Variants of a minibinder against Drosophila C-type lectin 37Da

The starting design is a 67-residue minibinder that lies edge to edge with the C-terminal strand of its target, C-type lectin 37Da from Drosophila melanogaster. All structures and outcomes here are computed predictions, and none has been measured.

Target sequence: YDKYTTHIQNGNPYNLTVDMTPFIKINESYYVFGQTKVNWYVAYENCRRLQSELVTFETAEEFDAIAAFLNARGDRSEHWTSGNDLGKTGTHYWFSNAQLVTIKRWAPKQPDNAGGREHCIHLGYIYGYSTEFQLNDRPCHNHASSLFKYICEAPKQETVSIVVWK

Starting design: MSLFVEIIPGENSLSAEVEAEGAIPIVRVKKIKDLPKEQQYVIYILVPGRLLLIHVRVKNEDADDDN

Computed backbone of the complex, before any changes:
């Protein structure tokens, strides 16, 4: 019988190159950019079917990197995130990790919860004059103008190293 | 999850399989076709809550045992 040894490390310590399709690496994280325009609940379900979550922007750096990626490929579409205030109106959390939305990337005067119906967070060029991606709140479902693409974020990467001695 | 490596008789490859149980991942390397000696392979596996790169290196044992 062949011998083998095994150990586990966080991240990608050997800088390994692998085909991660459909995931795209941006900085230290992996994402899928869903191309179907759906409501927020369907976006959530689609990410879960990929063993992933709707994206969380814990830092402005992460947001800016995603925005730069979308801009570089000419994609100015709106995309759903995990952010919402469904659990407590007026207080926005990332659904995926239950942390407060603290980054300062809201479009001007947003979130305003106009009409009391806007609970889910997307990113896009929010106004006709906008020159960059920003966050905005929108109805999560039951609204024809709130069907958007979405961004899934994979769990943090770990590396399992196996050496087989033949 | 615990790592589990299974060698398939009649082939020179490994198979990987992942089971989620407890705190230690179970990753069975199922089949990596035609692994020459001194080769390495990288695949990824998504399991609930974890993204795993599986880095398999095949080493040759035929040094230093003859004397």
């Amino acid at each position: 019988y062949d011998k083998y040894t095994t150990h586990i490390q966080n991240g990608n310590p050997y800088n390994l190159t692998v085909d991660m399709t459909p995931f795209i690496k941006i900085n230290e994280s992996y994402y899928v950019f869903g191309q179907t325009k759906v409501n927020w609940y369907v976006a959530y379900e689609n990410c879960r079917r990929l063993q992933s979550e709707l994206v969380t922007f814990e830092t402005a750096e992460e947001f800016d990197a995603i925005a730069a990626f979308l801009n570089a490929r000419g994609d100015r579409s709106e995309h759903w995130t995990s952010g919402n205030d469904l659990g407590k109106t007026g207080t926005h959390y990332w659904f995926s990790n239950a942390q407060l939305v603290t980054i300062k990337r809201w479009a001007p005067k947003q979130p305003d919860n106009a009409g009391g119906r806007e609970h889910c967070i997307h990113l896009g060029y929010i106004y006709g004059y906008s020159t960059e991606f920003q966050l905005n709140d929108r109805p999560c479902h039951n609204h024809a103008s709130s069907l958007f693409k979405y961004i899934c974020e994979a769990p943090k990467q770990e590396t399992v190293s196996i050496v087989v001695w033949k | 999850m615990s790592l589990f490596v299974e060698i398939i008789p009649g082939e020179n490859s490994l198979s990987a399989e992942v089971e989620a149980e407890g705190a230690i991942p179970i990753v069975r390397v199922k089949k990596i076709k035609d692994l020459p000696k001194e080769q390495q392979y990288v695949i990824y596996i998504l399991v609930p809550g974890r993204l795993l790169l599986i880095h398999v290196r095949v080493k040759n044992e035929d040094a230093d045992d003859d004397n």

The binder's fifth strand makes backbone hydrogen bonds along the target from Glu158 to Lys166. Beside this pairing, binder Leu51 rests on target Met20, Tyr30 and Gln157. The fourth strand covers the target loop around Val18 and Met20 and sets Leu46 against target Phe23, Gln51 and Pro155. This design serves as the current lead at the outset.

Trial 1. The mutations are D34E and L53I. Binder Asp34 has no steady target contact, while Leu53 touches target Asn12, Val18, Gln157 and Thr159. Predicted binding is essentially unchanged, and neither mutation is kept. In a shifted pose, Ile53 packs only against target Gln157 but retains its backbone hydrogen bonds, which may be why the swap is tolerated.

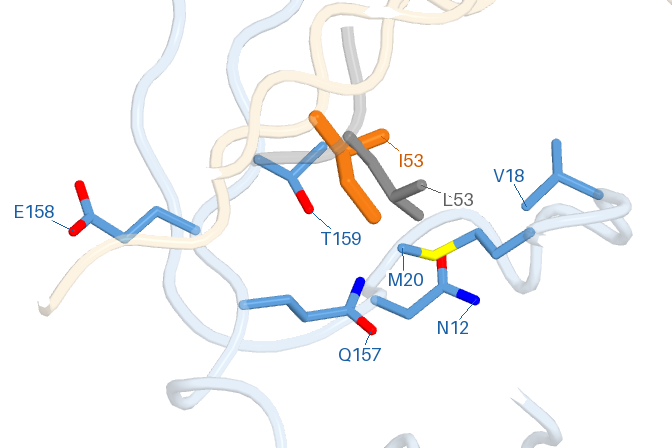
L53I near target Asn12, Val18, Gln157 and Thr159, with the old side chain in gray, the new one in orange and target residues in blue. Each close-up shows one of several predicted models, with close polar atoms joined by dashes; some don't hold up in repeat predictions, and the text doesn't count them.

Trial 2. I7Y changes a binder residue that grazes target Val164, and E61D shortens one that lies against target Trp165 and Lys166. Predicted affinity stays about the same, so the current lead stands. The pose shifts, Tyr7 finds no steady partner, and Asp61 keeps the Trp165 contact and a backbone bond to Lys166. Neither original side chain seems essential.

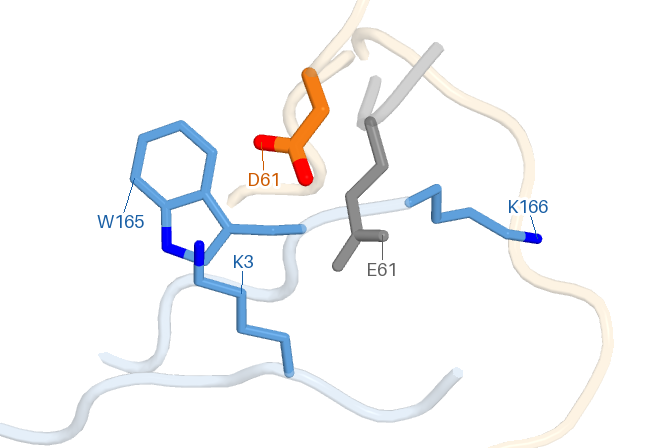
E61D beside target Trp165 and Lys166.

Trial 3. Y44T is paired with R57V. Binder Tyr44 covers target Asp19 and Met20 and hydrogen-bonds to the backbone of Met20 and Thr21, while binder Arg57 touches target Val163. The pair has no clear effect on predicted binding and is set aside. Thr44 retains only the Met20 contact, and Val57 maintains the strand pairing. New contacts with target Gln51 and Thr21 in a shifted pose may offset the losses.

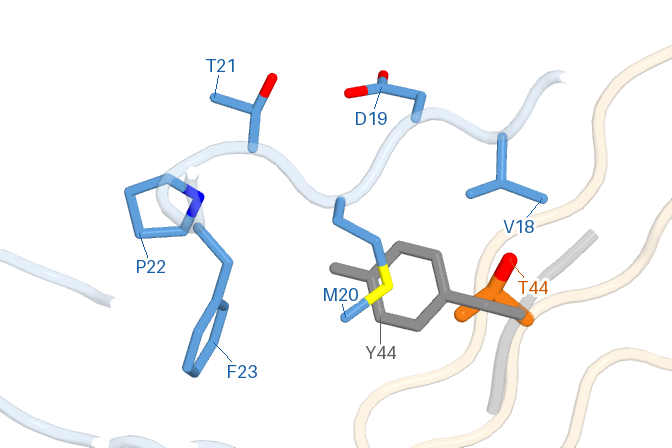
Y44T along the target stretch from Val18 to Phe23.

Trial 4. S13W, at a binder loop position with no steady contact, accompanies R57V, which replaces the arginine lying on target Val163. Predicted binding is about level, and the current lead stays. The pose shifts, but Trp13 does not engage the target. Val57 keeps the backbone bonds to target Ile162 and Val164, suggesting that the pairing does not depend on arginine.

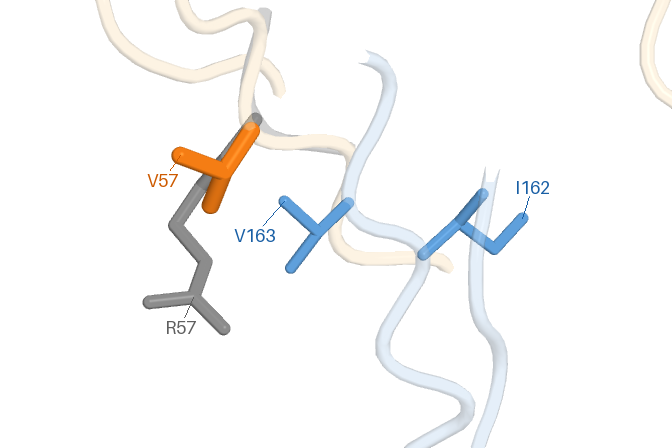
R57V opposite target Ile162 and Val163.

Trial 5. The mutations are K30Q and R57V. Binder Lys30 has no steady partner, and Arg57 rests on target Val163. Predicted affinity increases, and this variant becomes the current lead. Gln30 touches target Asp19 and hydrogen-bonds to its backbone, while Val57 sits on Val163. The pose shifts so that binder Ile26 meets target Leu50 and Gln51, and the backbone of binder Ile24 bonds to that glutamine. Since R57V brings no gain in its other pairings, the new loop contact is a plausible explanation, although K30Q is not tested alone.

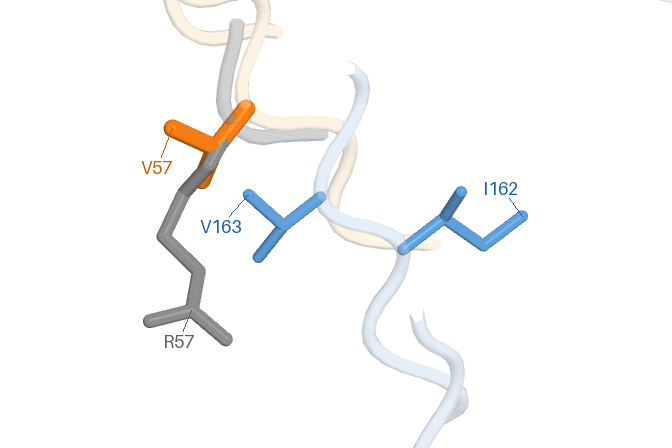
R57V with target Ile162 and Val163.

Trial 6. I26Q, R28Q and Q30K alter the binder's third strand. Ile26 lies on target Leu50 and Gln51, Arg28 forms a salt bridge with target Asp19, and Gln30 bonds to the Asp19 backbone. The combination is predicted to impair binding and is dropped. Gln26 only skims the target, Gln28 loses the salt bridge, and Lys30 touches Asp19 without the hydrogen bond. Any of these losses could contribute.

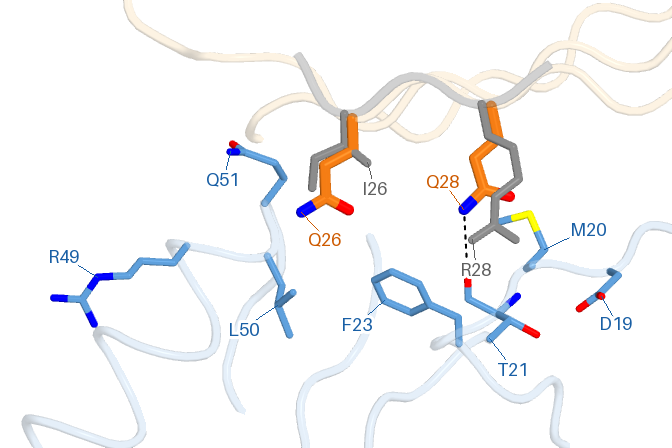
R28Q and I26Q near target Asp19, Thr21, Leu50 and Gln51.

Trial 7. R28L replaces the binder arginine that bonds to target Asp19 and Thr21, and N60E changes a residue that brushes target Lys166. Predicted binding is reduced, so neither is kept. Leu28 settles on target Met20 but cannot supply the polar bonds, and Glu60 remains peripheral. Binder contacts with target Leu50 and Gln51 also disappear, so a looser hold around the third strand may be responsible.

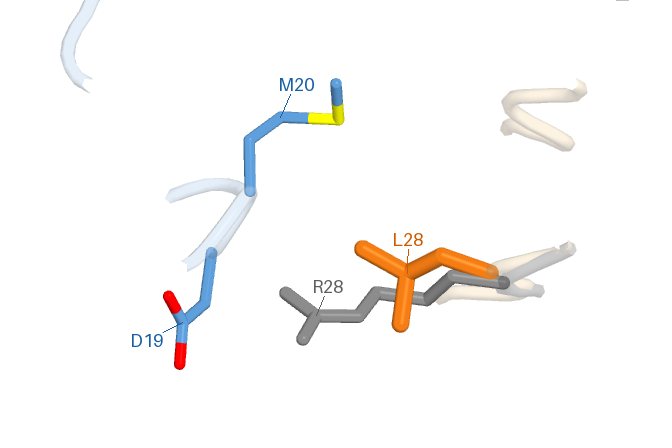
R28L near target Asp19 and Met20, with the old binder laid onto the new pose.

Trial 8. I24K comes with L51G. Binder Ile24 bonds through its backbone to target Gln51, and binder Leu51 nestles among target Met20, Tyr30, Pro155 and Gln157. Predicted affinity decreases, and the current lead is retained. Lys24 preserves the backbone bond, and Gly51 still pairs with the target but has no side chain to bury. Lost hydrophobic packing is a likely factor, though binder Arg28 also releases target Asp19 and Thr21.

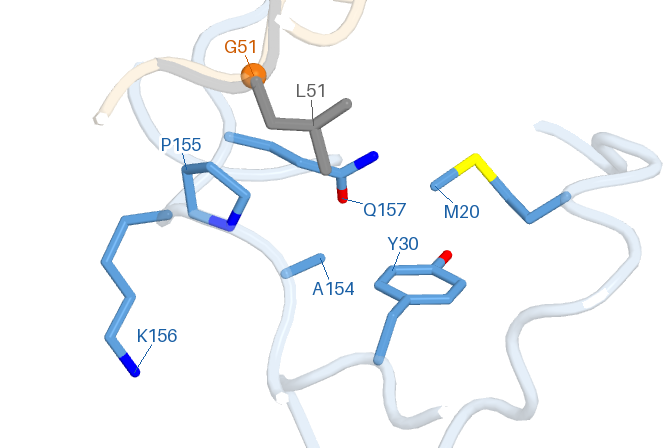
L51G among target Met20, Tyr30, Pro155 and Gln157.

Trial 9. The mutations are H55V and N60Q. Binder His55 touches target Leu16, and Asn60 just reaches target Lys166. Predicted binding is probably reduced, and the variant is not kept. Val55 retains Leu16 and adds target Asn12 and Ser161, while Gln60 stays marginal. These local contacts do not explain a decline, but the loss of the salt bridge from binder Arg28 to target Asp19 might.

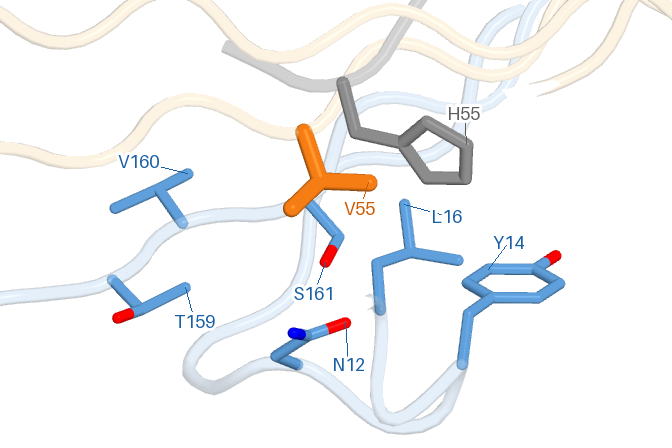
H55V near target Asn12, Leu16 and Ser161.

Trial 10. R28K, Y44S and V57I change binder residues that contact target Asp19, Met20 and Val163, respectively. Predicted binding is roughly unchanged, and the current lead stands. Lys28 preserves the salt bridge, Ile57 packs as valine does, and Ser44 makes only glancing contact. Set beside the glutamine and leucine variants, this suggests that positive charge is the useful feature at binder position 28.

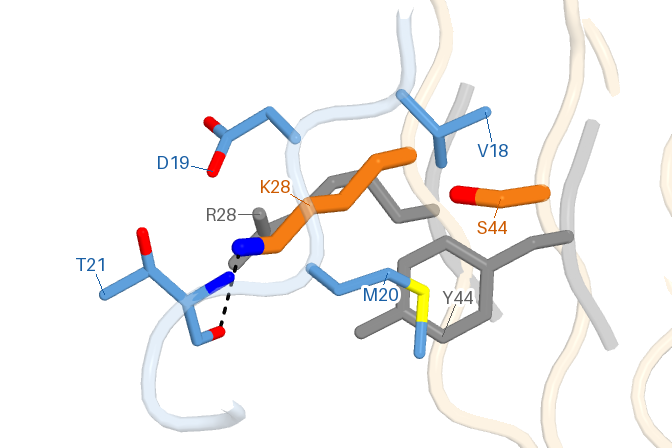
R28K and Y44S beside target Val18, Asp19, Met20 and Thr21.

Trial 11. V42Y, V47S and V57W are made together. Binder Val42 lies on target Val18, Val47 grazes target Gln51 and Pro155, and Val57 rests on target Val163. The set is predicted to impair binding and is discarded. Tyr42 adds a bond to the backbone of target Thr17 and Ser47 stays peripheral, but Trp57 loses the Val163 packing. Binder Ile24 and Ile26 lose their contacts too, perhaps because the larger rings disturb the fit.

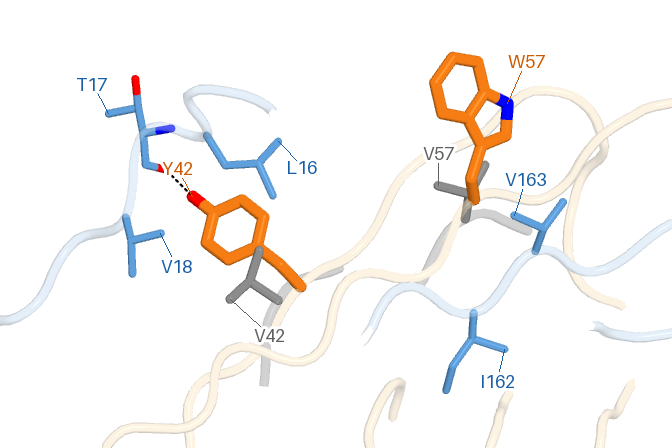
V57W and V42Y with target Thr17, Val18, Ile162 and Val163.

Trial 12. The mutations are P9I, Y44S and L53H. Binder Pro9 has no steady contact, Tyr44 touches target Met20, and Leu53 packs against target Gln157. Predicted binding is improved, and all three pass into the current lead. His53 hydrogen-bonds to Gln157 and also reaches target Val18 and Thr159, Ile9 meets target Val164, and Ser44 hardly engages. Histidine may suit this partly polar patch, and replacing proline may favor the binder's first strand, but their contributions cannot be separated. The gain comes even though binder Arg28 loses its salt bridge.

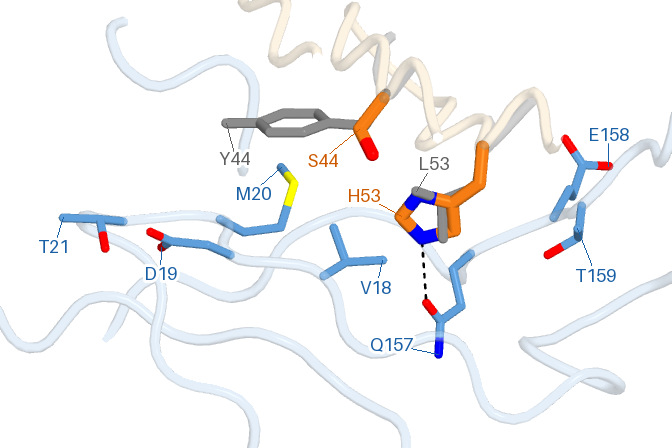
L53H and Y44S near target Val18, Met20, Gln157 and Thr159.

Trial 13. L46K replaces the binder leucine on target Phe23, Gln51 and Pro155, and H53I replaces the histidine bonded to target Gln157. Predicted affinity decreases, so both are dropped. The pose shifts, Lys46 retains only target Gln51, and Ile53 packs without the side-chain hydrogen bond. A charge may fit poorly beside the nonpolar rings, although either mutation could account for the result.

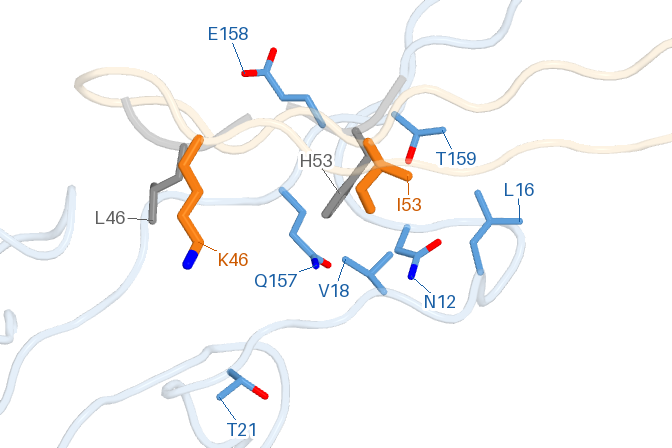
H53I and L46K with target Val18, Thr21, Gln157 and Thr159.

Trial 14. A23Y, I32L and L46N are combined. Binder Ala23 brushes target Gln51, Ile32 skims target Leu16 and Thr17, and Leu46 covers target Phe23, Gln51 and Pro155. Predicted binding is reduced, and the current lead stays. Tyr23 has no steady partner, and Leu32 rests on target Leu16. Asn46 bonds to the backbone of target Gln51 but gives up Phe23 and Pro155. Lysine loses the same contacts, which suggests that this patch prefers a hydrophobic partner.

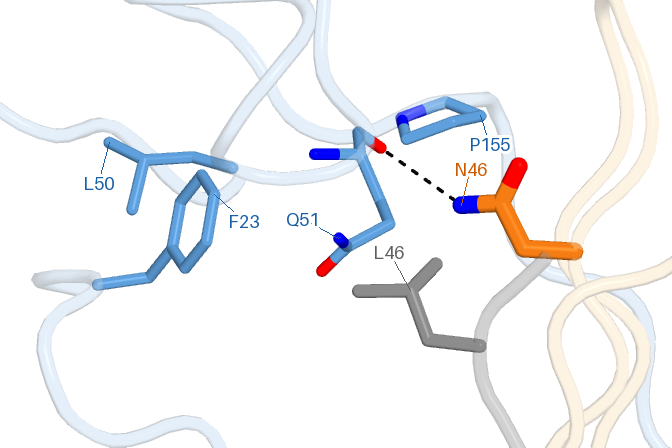
L46N among target Phe23, Leu50, Gln51 and Pro155.

Trial 15. The mutations are I24T, V57I and D62N. The backbone of binder Ile24 bonds to target Gln51, Val57 touches target Val163, and Asp62 has no steady contact. Predicted affinity is about the same, and none is carried forward. Thr24 and Ile57 reproduce the old contacts and Asn62 stays free, which probably explains why so little changes.

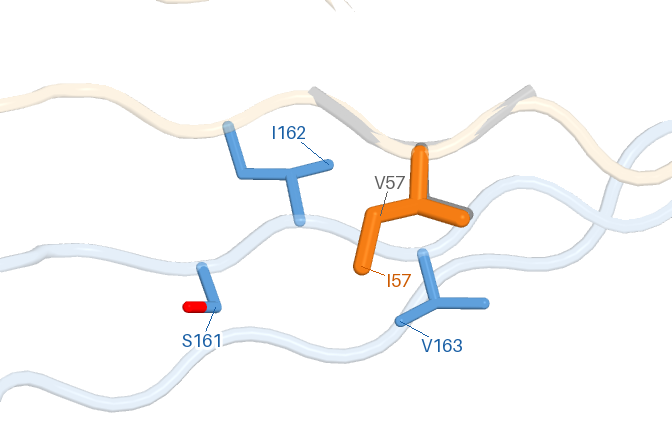
V57I opposite target Ser161, Ile162 and Val163.

Trial 16. R50K and E61V lie at opposite ends of the binder's pairing strand, where Arg50 forms a salt bridge with target Glu158 and Glu61 touches target Trp165. The pair is predicted to improve binding and joins the current lead. Lys50 keeps the salt bridge, and the backbones of binder Val61 and Gly10 now bond to target Lys166. Removing a negative charge near the end of the target chain may help this region settle, but neither mutation is tested alone.

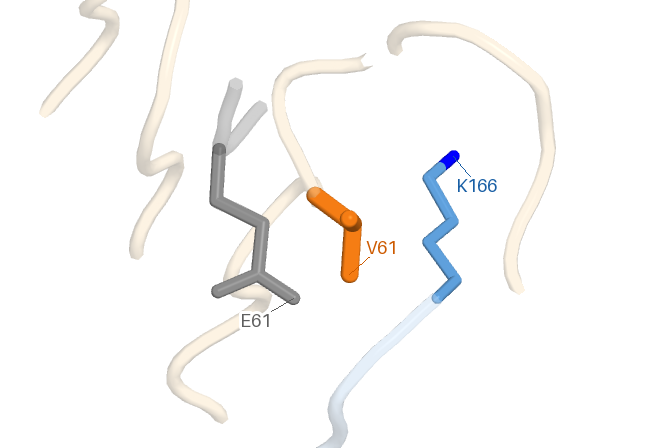
E61V beside target Lys166, with the old binder laid onto the new pose.

Trial 17. I24T, D62N and D64E change binder loop residues. Ile24 has its backbone bond to target Gln51, and neither aspartate contacts the target steadily. Predicted affinity decreases sharply, and the variant is dropped. Thr24 keeps its bond, Asn62 engages target Lys166, and Glu64 remains free, while binder Ile9, Gly10 and Pro48 lose contacts. These changes do not readily explain so large a fall, especially as I24T and D62N are tolerated in trial 15.

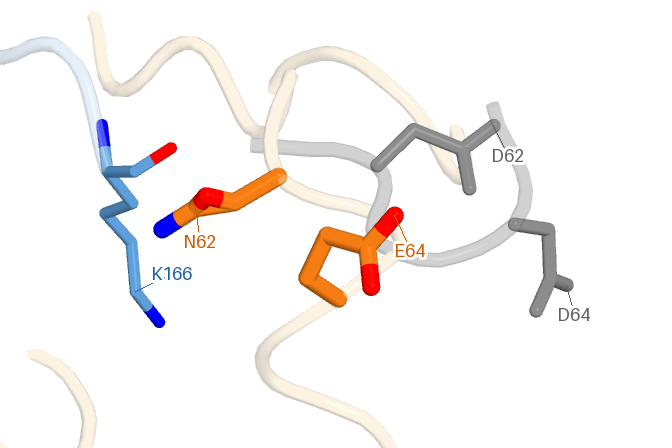
D62N and D64E with target Lys166, the old binder laid onto the new pose.

Trial 18. G10Q is paired with L51Q. The backbone of binder Gly10 bonds to target Lys166, and binder Leu51 sits on target Met20, Tyr30 and Gln157. Predicted binding is greatly reduced, and neither mutation is kept. The binder adopts a different pose, in which its Gln10 grazes target Tyr4 and its Gln51 has no steady contact. As with L51G, losing a hydrophobic anchor is a likely cause, though replacing the flexible loop glycine may also matter.

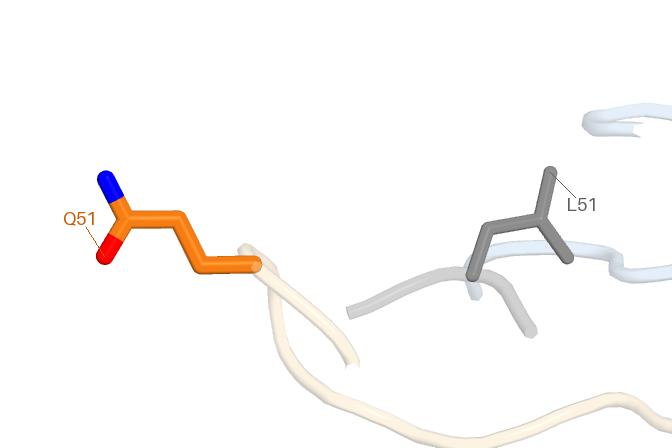
L51Q with the old binder laid onto the new pose and no target residue near enough to draw.

The best design overall is that of trial 16, which carries P9I, K30Q, Y44S, R50K, L53H, R57V and E61V. Its predicted binding is far better than that of the starting design, and its interface is modelled with confidence.

Final design: MSLFVEIIIGENSLSAEVEAEGAIPIVRVQKIKDLPKEQQYVISILVPGKLLHIHVVVKNVDADDDN

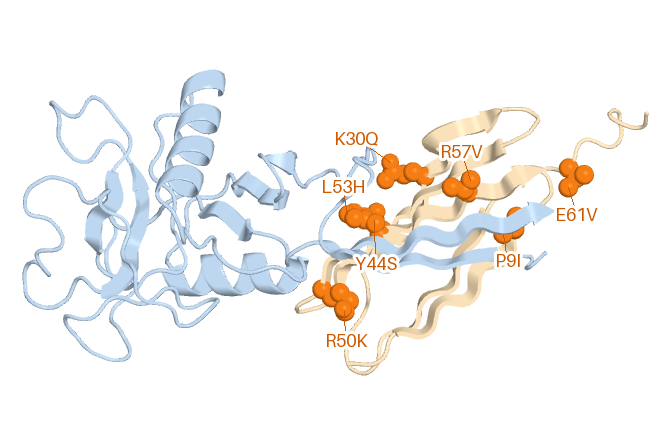
The final complex, with the target in pale blue, the binder in pale orange and the side chains that differ from the start as orange spheres.

The predictions favor a binder whose residues 51 to 61 pair, backbone to backbone, with target Glu158 to Lys166. Side-chain preferences are less certain because the mutations come in groups. Hydrophobic support appears to come from binder Leu51 on target Met20 and Tyr30, Leu46 on target Phe23 and Pro155, Ile26 on target Leu50, and Ile9 on target Val164. Valine or isoleucine fits binder position 57, position 44 does not need an aromatic ring, and the best design has valine at 61.

Among polar contacts, the predictions favor binder histidine at 53 facing target Gln157, glutamine at 30 and a positive charge at 28 facing target Asp19, and a positive charge at 50 facing target Glu158. They argue against polar replacements at binder positions 26, 46 and 51, glycine at 51, an uncharged residue at 28, and bulky aromatics placed together at 42 and 57.